# Designing a minibinder for NADH-quinone oxidoreductase subunit C

The target is bacterial NADH-quinone oxidoreductase subunit C.

Target sequence: MTPEQLEQKLRERFDDAIVATRVGLNGLEVSIAPQRLVEVCRFLRDEPDLDFNFLRCLSAVDWLKDGEFEVVYHLFSFRHRHELVIKVRVPRHDPRVPSVASVWRTANWHEREAYDLMGIVFEGHPDLRRLFMPEGWVGHPLRKDYVHDIERFDDEYAEKIRRGEIR

Starting binder sequence: SERERILKEAQELQEELRRLVNLYKETGDEKYKEEIRRVYRKLIFKYHEVYIYDGSPYLGFDPELLLQIYQIGD

Structure prediction before any mutation:
Amino acid sequence: MTPEQLEQKLRERFDDAIVATRVGLNGLEVSIAPQRLVEVCRFLRDEPDLDFNFLRCLSAVDWLKDGEFEVVYHLFSFRHRHELVIKVRVPRHDPRVPSVASVWRTANWHEREAYDLMGIVFEGHPDLRRLFMPEGWVGHPLRKDYVHDIERFDDEYAEKIRRGEIR
Amino acid sequence: SERERILKEAQELQEELRRLVNLYKETGDEKYKEEIRRVYRKLIFKYHEVYIYDGSPYLGFDPELLLQIYQIGD
């Protein structure tokens, strides 16, 4: 399907769940109301002409100035060779997103990574715990307001945030 | 460009991760697990920088390698 056909297919069923759409570098991007996420993801996986059977990656973005986190899902269909980007935004102060681990098994690890590094809570995840930060680590180091330990020698990412080179 | 520099660094980190995963699989030495986690965290931060520029932070990452990193990190 083309981006236009994908949008039409989604809007036929989920027009009231769609916040915004655009066409970007990775094809169609669809922003979804968070409470409708699992329902939309199941539709994308199960419809034969969609068949989004591969969650390629899950990215968490800190929109600090907007007071929001964004979760970005890069979907692919091996059968149809088409791609789709799904996005949800949640408040930074209450960052809860429904888990899609029931939709794609690899989402289990993707969601634990985002929880570990950004602190987004994936509701309904079967075992939500840190994945990459050391045992007993406090805080979520991908957050733009995270205060990095001064004893770490190479904190280039935090320095770029301080200089305003990353928004 | 800054984007090209960030992507080149990310590619280098991905190749370092491939090497470390192979070393872990060959030796079973647990010291490689911690180094894999450390290098992967750097790579994630580089991809996040690229995402801010063009909305696609995981350009060109090998999905098979990613699954191996998740399994080892767990």

Every structure and binding effect described here is computed, not measured.

## Step 1: H48F+Y70F

The binder's His48 rests on target Leu142. Its Tyr70 sits among target Trp109, His110, Glu113, Leu131 and Phe132, hydrogen bonding to His110 and Glu113. What happens when both become phenylalanine?

Result: Predicted binding is greatly reduced, and the binder has no reliable placement. Lost polar groups may be responsible, but this step cannot separate the swaps. The starting design remains the parent, the best design so far, on which the next step builds.

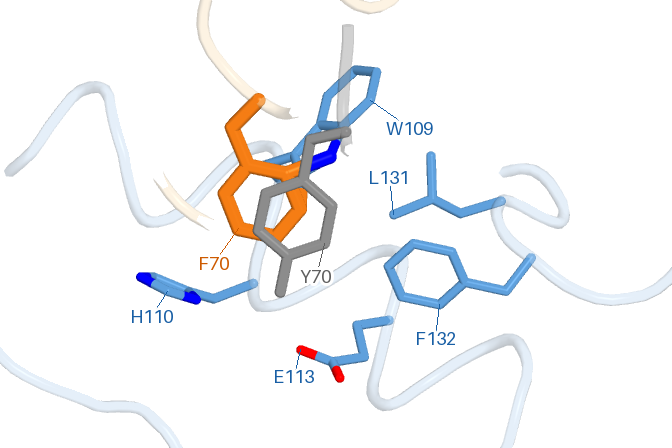
Y70F, with the old side chain in gray, the new one in orange, and target Trp109, His110, Glu113, Leu131 and Phe132 in blue. Each close-up shows one of several predicted models, with close polar atoms joined by dashes; the text follows the consensus of the predictions, so the two can differ.

## Step 2: Y70T

Threonine has a hydroxyl but no ring. Can it stand in for binder Tyr70 beside target His110 and Glu113?

Result: The swap is computed to be strongly unfavorable, leaving no convincing bound arrangement. Threonine is probably too short to fill the site or reach tyrosine's partners.

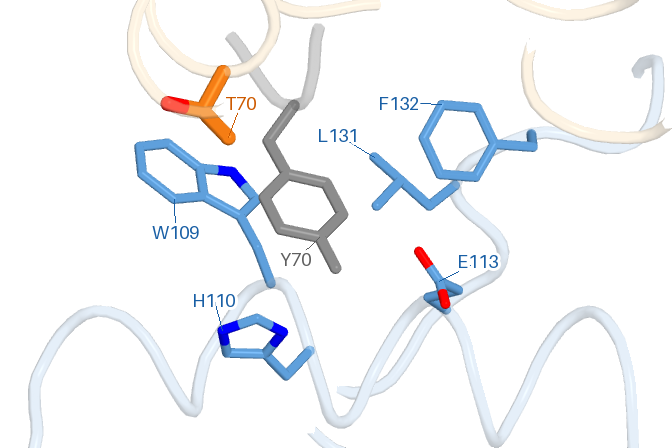
Y70T laid onto the parent's pose, with target Trp109, His110, Glu113, Leu131 and Phe132.

## Step 3: L59N

Leu59, in a binder loop, makes no lasting contact with the target. Does it matter if it becomes the polar asparagine?

Result: Predicted binding is sharply reduced, and the binder's position becomes uncertain. The parent's contacts do not explain the loss.

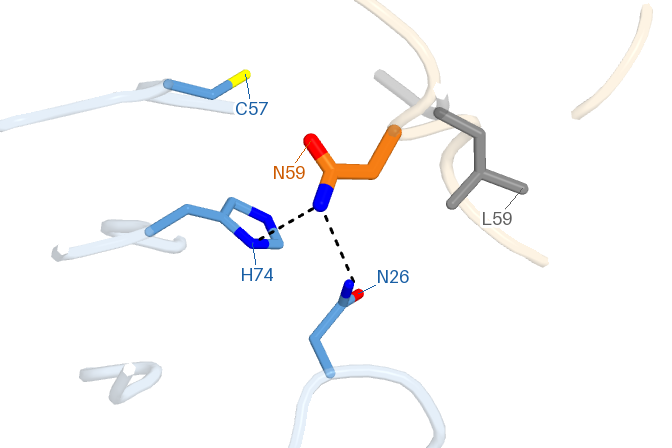
L59N, with target Asn26, Cys57 and His74.

## Step 4: L66M

Leu66, on the binder's third helix, only grazes target His110. How does a longer, more flexible methionine fare?

Result: Predicted binding is reduced. Met66 brushes target Glu113 instead, and the binder shifts. Its Phe45 gains target His148, but its Tyr40 and Asp74 lose their packing on target Glu113 and Leu131, respectively, which may be the greater cost.

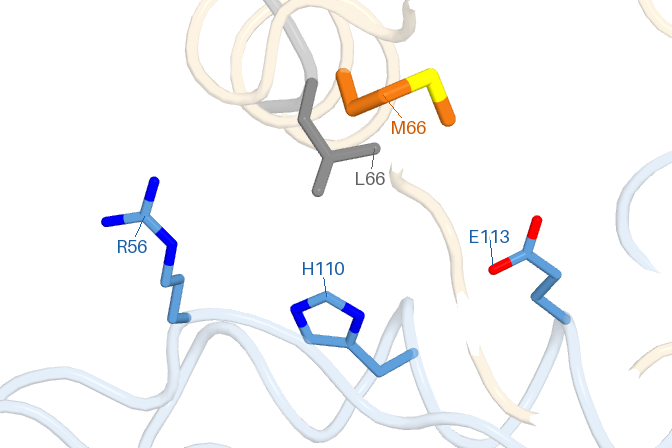
L66M, with target Arg56, His110 and Glu113.

## Step 5: I44P

Ile44, on the binder's second helix, lies against target Leu117. What does proline do here?

Result: This swap is computed to be unfavorable, with no dependable pose. Proline lacks the backbone hydrogen that a helix uses for bonding, so it probably distorts this part of the binder.

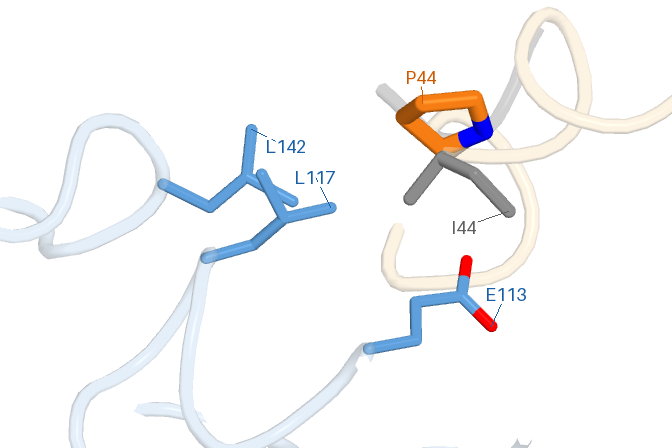
I44P, with target Glu113, Leu117 and Leu142.

## Step 6: K42E

Lys42, also on the binder's second helix, has no regular partner on the target. What follows from reversing its charge?

Result: Predicted binding is much reduced, and no clear binding mode emerges. Direct contacts offer no explanation, though repulsion from nearby acidic target residues is possible.

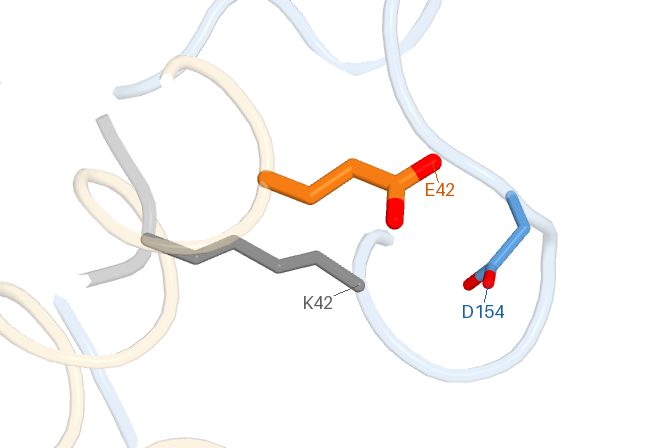
K42E, with target Asp154.

## Step 7: H48L

Binder His48, on the second helix, touches the hydrophobic Leu142 of the target. Does leucine suit this spot?

Result: Leucine is computed to be highly unfavorable, and the binder cannot be placed with confidence. Histidine's flat shape or its polarity may supply something that a purely hydrophobic side chain cannot.

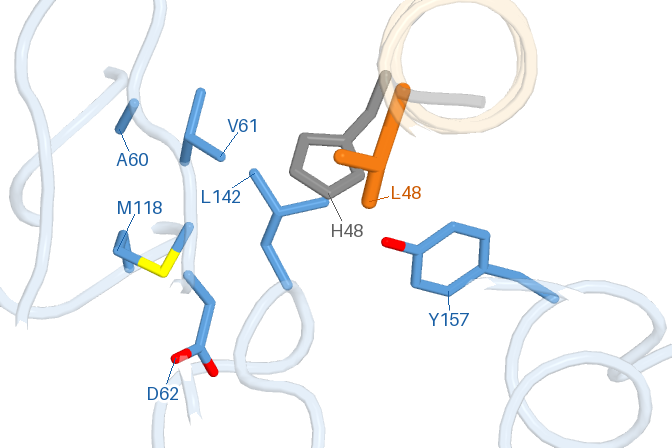
H48L laid onto the parent's pose, with target residues including Val61, Asp62 and Leu142.

## Step 8: H48M+Y51L

Binder His48 meets target Leu142, while Tyr51, a helical turn away, has no consistent target contact. What if they become methionine and leucine?

Result: Predicted binding is greatly reduced, with no trustworthy pose. Neither swap can be blamed alone, but the outcome fits a preference for histidine at position 48.

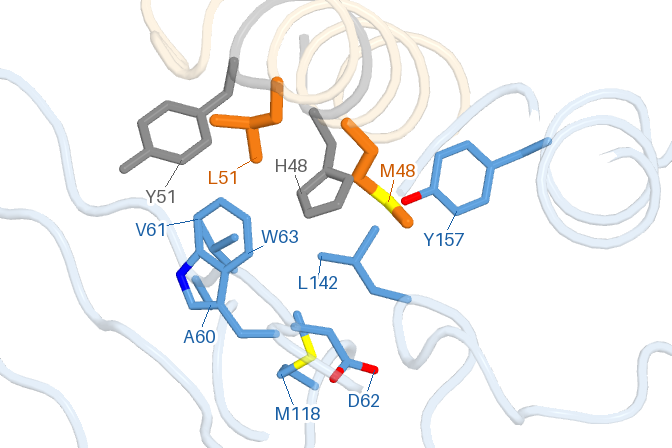
H48M+Y51L laid onto the parent's pose, with target residues including Val61, Asp62, Trp63 and Leu142.

## Step 9: G73A

Gly73, at the end of the binder's third helix, lies just within reach of target Leu131 and Phe132. What difference does a methyl group make?

Result: Predicted binding is greatly improved, and G73A is carried into the new parent. Ala73 nestles against both target residues. Elsewhere, binder Leu59 now lies against target Arg56 and His74, with a backbone hydrogen bond to Arg56. The methyl probably fills a small hydrophobic gap, and alanine may also steady the helix.

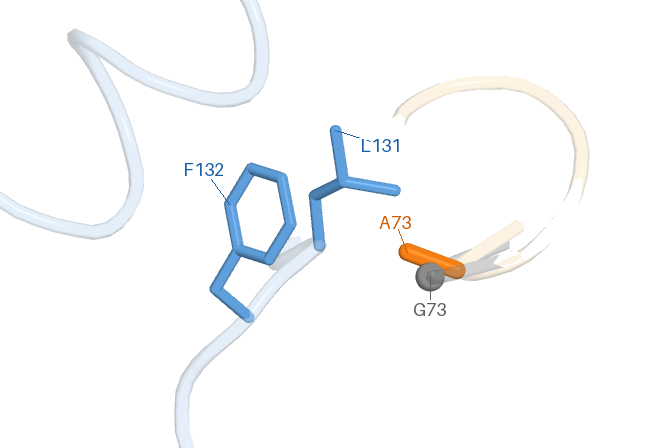
G73A, with target Leu131 and Phe132.

## Step 10: Y70K

Binder Tyr70 still hydrogen bonds to target His110 and the acidic Glu113. How does a positively charged lysine compare?

Result: The swap is computed to be unfavorable. Lys70 forms a salt bridge with Glu113 and hydrogen bonds to His110, but no longer packs against that histidine. The binder moves, losing contacts that include its Phe45 on target Leu142. A charge pair apparently cannot make up for the ring's fit.

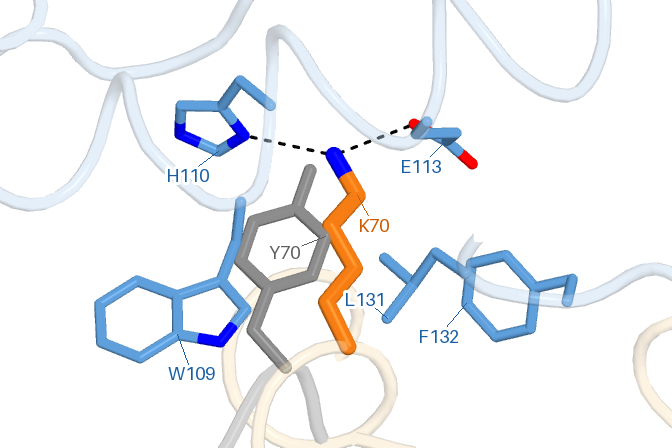
Y70K, with target Trp109, His110, Glu113, Leu131 and Phe132.

## Step 11: Y51F

In the current parent, binder Tyr51 leans on target Val61. What happens without its hydroxyl?

Result: Predicted binding is essentially unchanged, so the parent keeps tyrosine. Phe51 has no persistent target contact, suggesting that neither the hydroxyl nor the touch on Val61 contributes much.

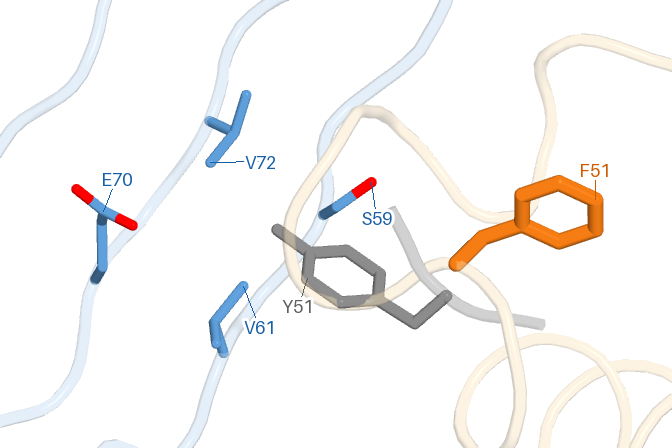
Y51F, with target Ser59, Val61, Glu70 and Val72.

## Step 12: Y53K

Tyr53, on the binder's second helix, makes no sustained contact with the target. Does a lysine here change anything?

Result: Computed binding stays about the same, and the swap is not kept. Lys53 also finds no steady partner. Binder Ser56 gains a hydrogen bond to target Asn26, while binder Leu59 loses its packing on target Arg56. Position 53 probably lies outside the interface.

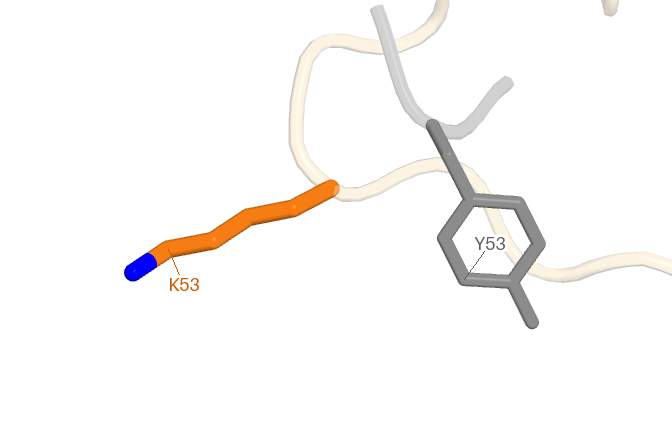
Y53K, with the parent laid onto the new pose and no target residue near enough to draw.

## Step 13: R37K+I44V

On the binder's second helix, Arg37 skims target Leu131 and Phe132, and Ile44 sits against target Leu117 and Leu142. What comes of making both smaller while preserving their chemistry?

Result: Predicted binding is improved, and both swaps enter the parent. Lys37 settles onto Phe132, Val44 retains both leucines, and binder Leu67 gains target Trp109. The smaller side chains may let the helix seat more comfortably, though the credit cannot be assigned to either.

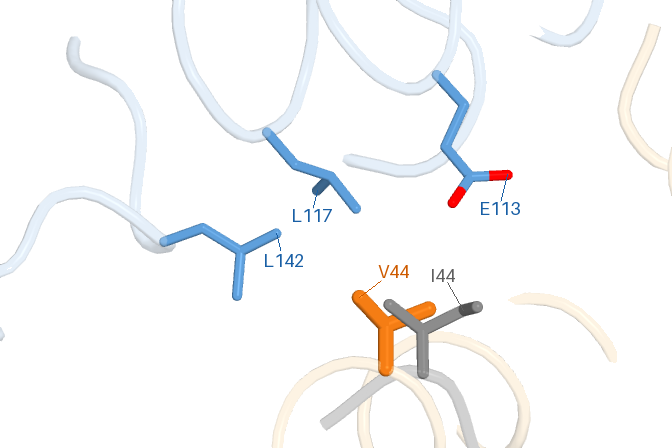
I44V, with target Glu113, Leu117 and Leu142.

## Step 14: Y70I

Binder Tyr70 combines packing around target Trp109, Leu131 and Phe132 with hydrogen bonds to target His110 and Glu113. How does the purely hydrophobic isoleucine perform?

Result: It is computed to be strongly unfavorable. Ile70 touches the same neighbors without the hydrogen bonds. The binder shifts and picks up contacts elsewhere, but its Lys37, Tyr40 and Phe45 lose their packing on target Phe132, Glu113 and Leu142, respectively. Tyrosine's ring and hydroxyl probably work together to position the binder.

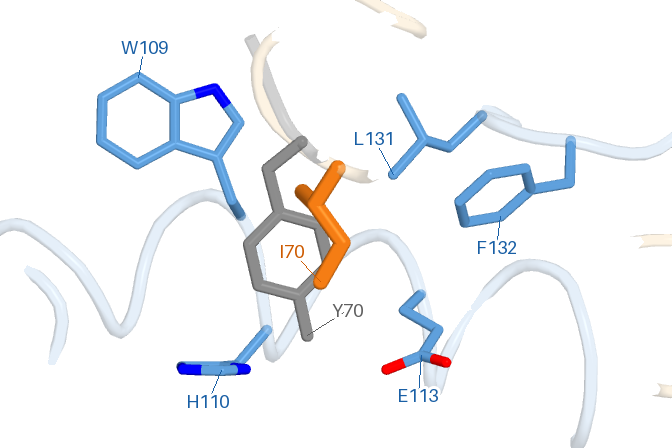
Y70I, with target Trp109, His110, Glu113, Leu131 and Phe132.

## Step 15: Y70K

The parent now carries R37K+I44V, and its Tyr70 still bonds to target His110 and Glu113. What does lysine do in this setting?

Result: Predicted binding is greatly reduced this time. Lys70 again forms the salt bridge with Glu113, but the binder is displaced and loses the same packing as in step 14. New contacts, such as binder Arg41 on target Pro134, seem insufficient to compensate.

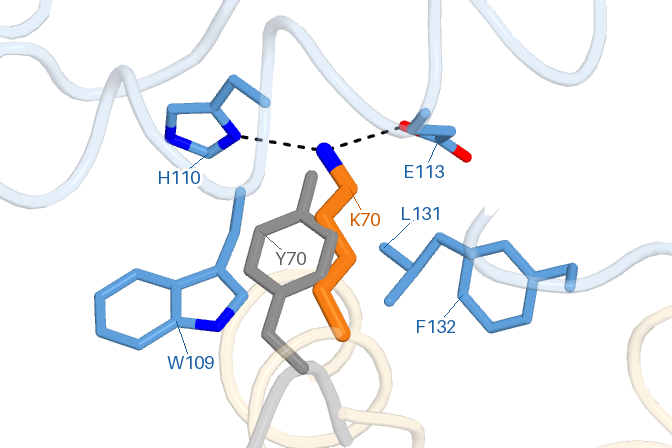
Y70K, with target Trp109, His110, Glu113, Leu131 and Phe132.

## Step 16: Y70K+Q71E

Binder Tyr70 and Gln71 both contact target Trp109. What if lysine at position 70 arrives with a glutamate beside it?

Result: The pair is computed to be very unfavorable. Glu71 stays on Trp109 and Lys70 pairs with target Glu113, yet the binder again shifts and sheds that second-helix packing. The missing tyrosine is the likely cause, since Y70K alone does similar harm.

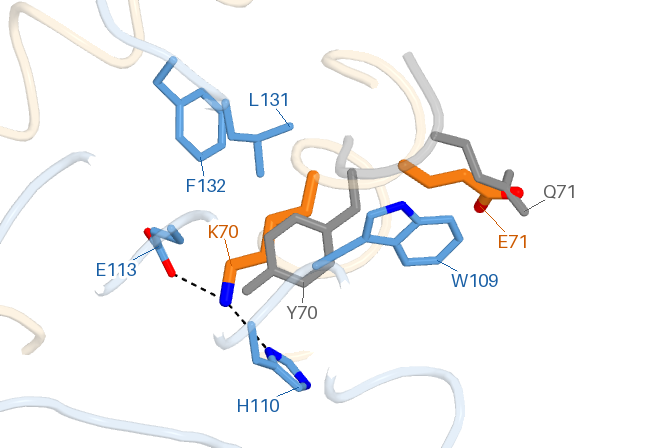
Y70K+Q71E, with target Trp109, His110, Glu113, Leu131 and Phe132.

## Step 17: R41L

Arg41, on the binder's second helix, lies along target Phe132 and Met133 and hydrogen bonds to the backbone of Phe132. What happens with leucine in its place?

Result: Predicted binding is improved, and R41L joins the parent. Leu41 gives up the hydrogen bond, keeps both neighbors and reaches target Leu117, which binder Val44 no longer touches. This hydrophobic patch probably suits a nonpolar side chain better than a charge that must shed water to fit.

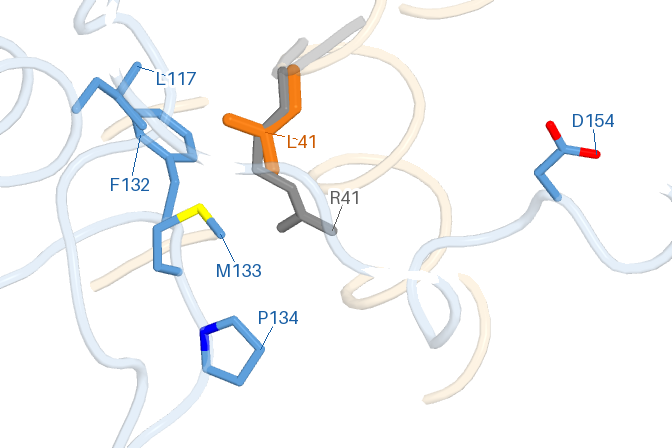
R41L, with target Leu117, Phe132, Met133, Pro134 and Asp154.

## Step 18: V44H

Binder Val44 now rests on target Leu142. How does a larger, polar histidine fare?

Result: Predicted binding is sharply reduced, so valine stays. His44 hydrogen bonds to target Glu113 and contacts target Leu117, leaving Leu142. The binder moves, and its Leu41, Tyr51 and Asp54 lose target Phe132, Ser59 and Leu25, respectively. Histidine is probably too bulky or too polar for this space.

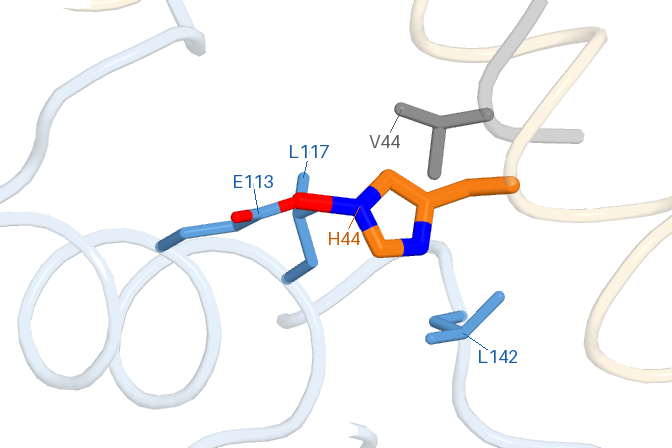
V44H, with target Glu113, Leu117 and Leu142.

## What this target wants from a binder

The best design comes from step 17 and carries R37K+R41L+I44V+G73A. Its predicted binding is greatly improved over the start, and its interface is modelled with confidence.

Final binder sequence: SERERILKEAQELQEELRRLVNLYKETGDEKYKEEIKRVYLKLVFKYHEVYIYDGSPYLGFDPELLLQIYQIAD

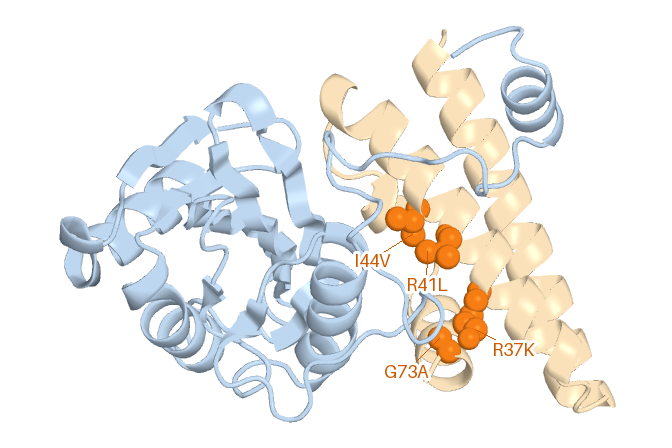
The whole final complex, with the target in pale blue, the binder in pale orange and side chains that differ from the start as orange spheres.

The predictions favor tyrosine at binder position 70, with its ring among target Trp109, Leu131 and Phe132 and hydrogen bonds to target His110 and Glu113. Binder Tyr40 and Tyr58 also bond to Glu113, binder Phe45 covers target Pro141 and Leu142, and binder Asp74 pairs with target Arg112 and Arg129, though no step tests these positions.

Along the target's hydrophobic surface of Leu117, Leu131, Phe132, Met133 and Leu142, the predictions favor compact nonpolar binder residues: alanine at 73, leucine at 41 and valine at 44, the last assessed only together with lysine at 37. They also favor keeping binder His48, Leu59, Leu66 and Lys42, while Y51F and Y53K make little difference.

The swaps to avoid, by these predictions, are those that replace binder Tyr70, make position 48 purely hydrophobic, put proline or histidine at 44, or reverse the charge at 42. A new salt bridge or hydrogen bond brings no computed benefit here when it comes with a shifted binder and lost hydrophobic packing.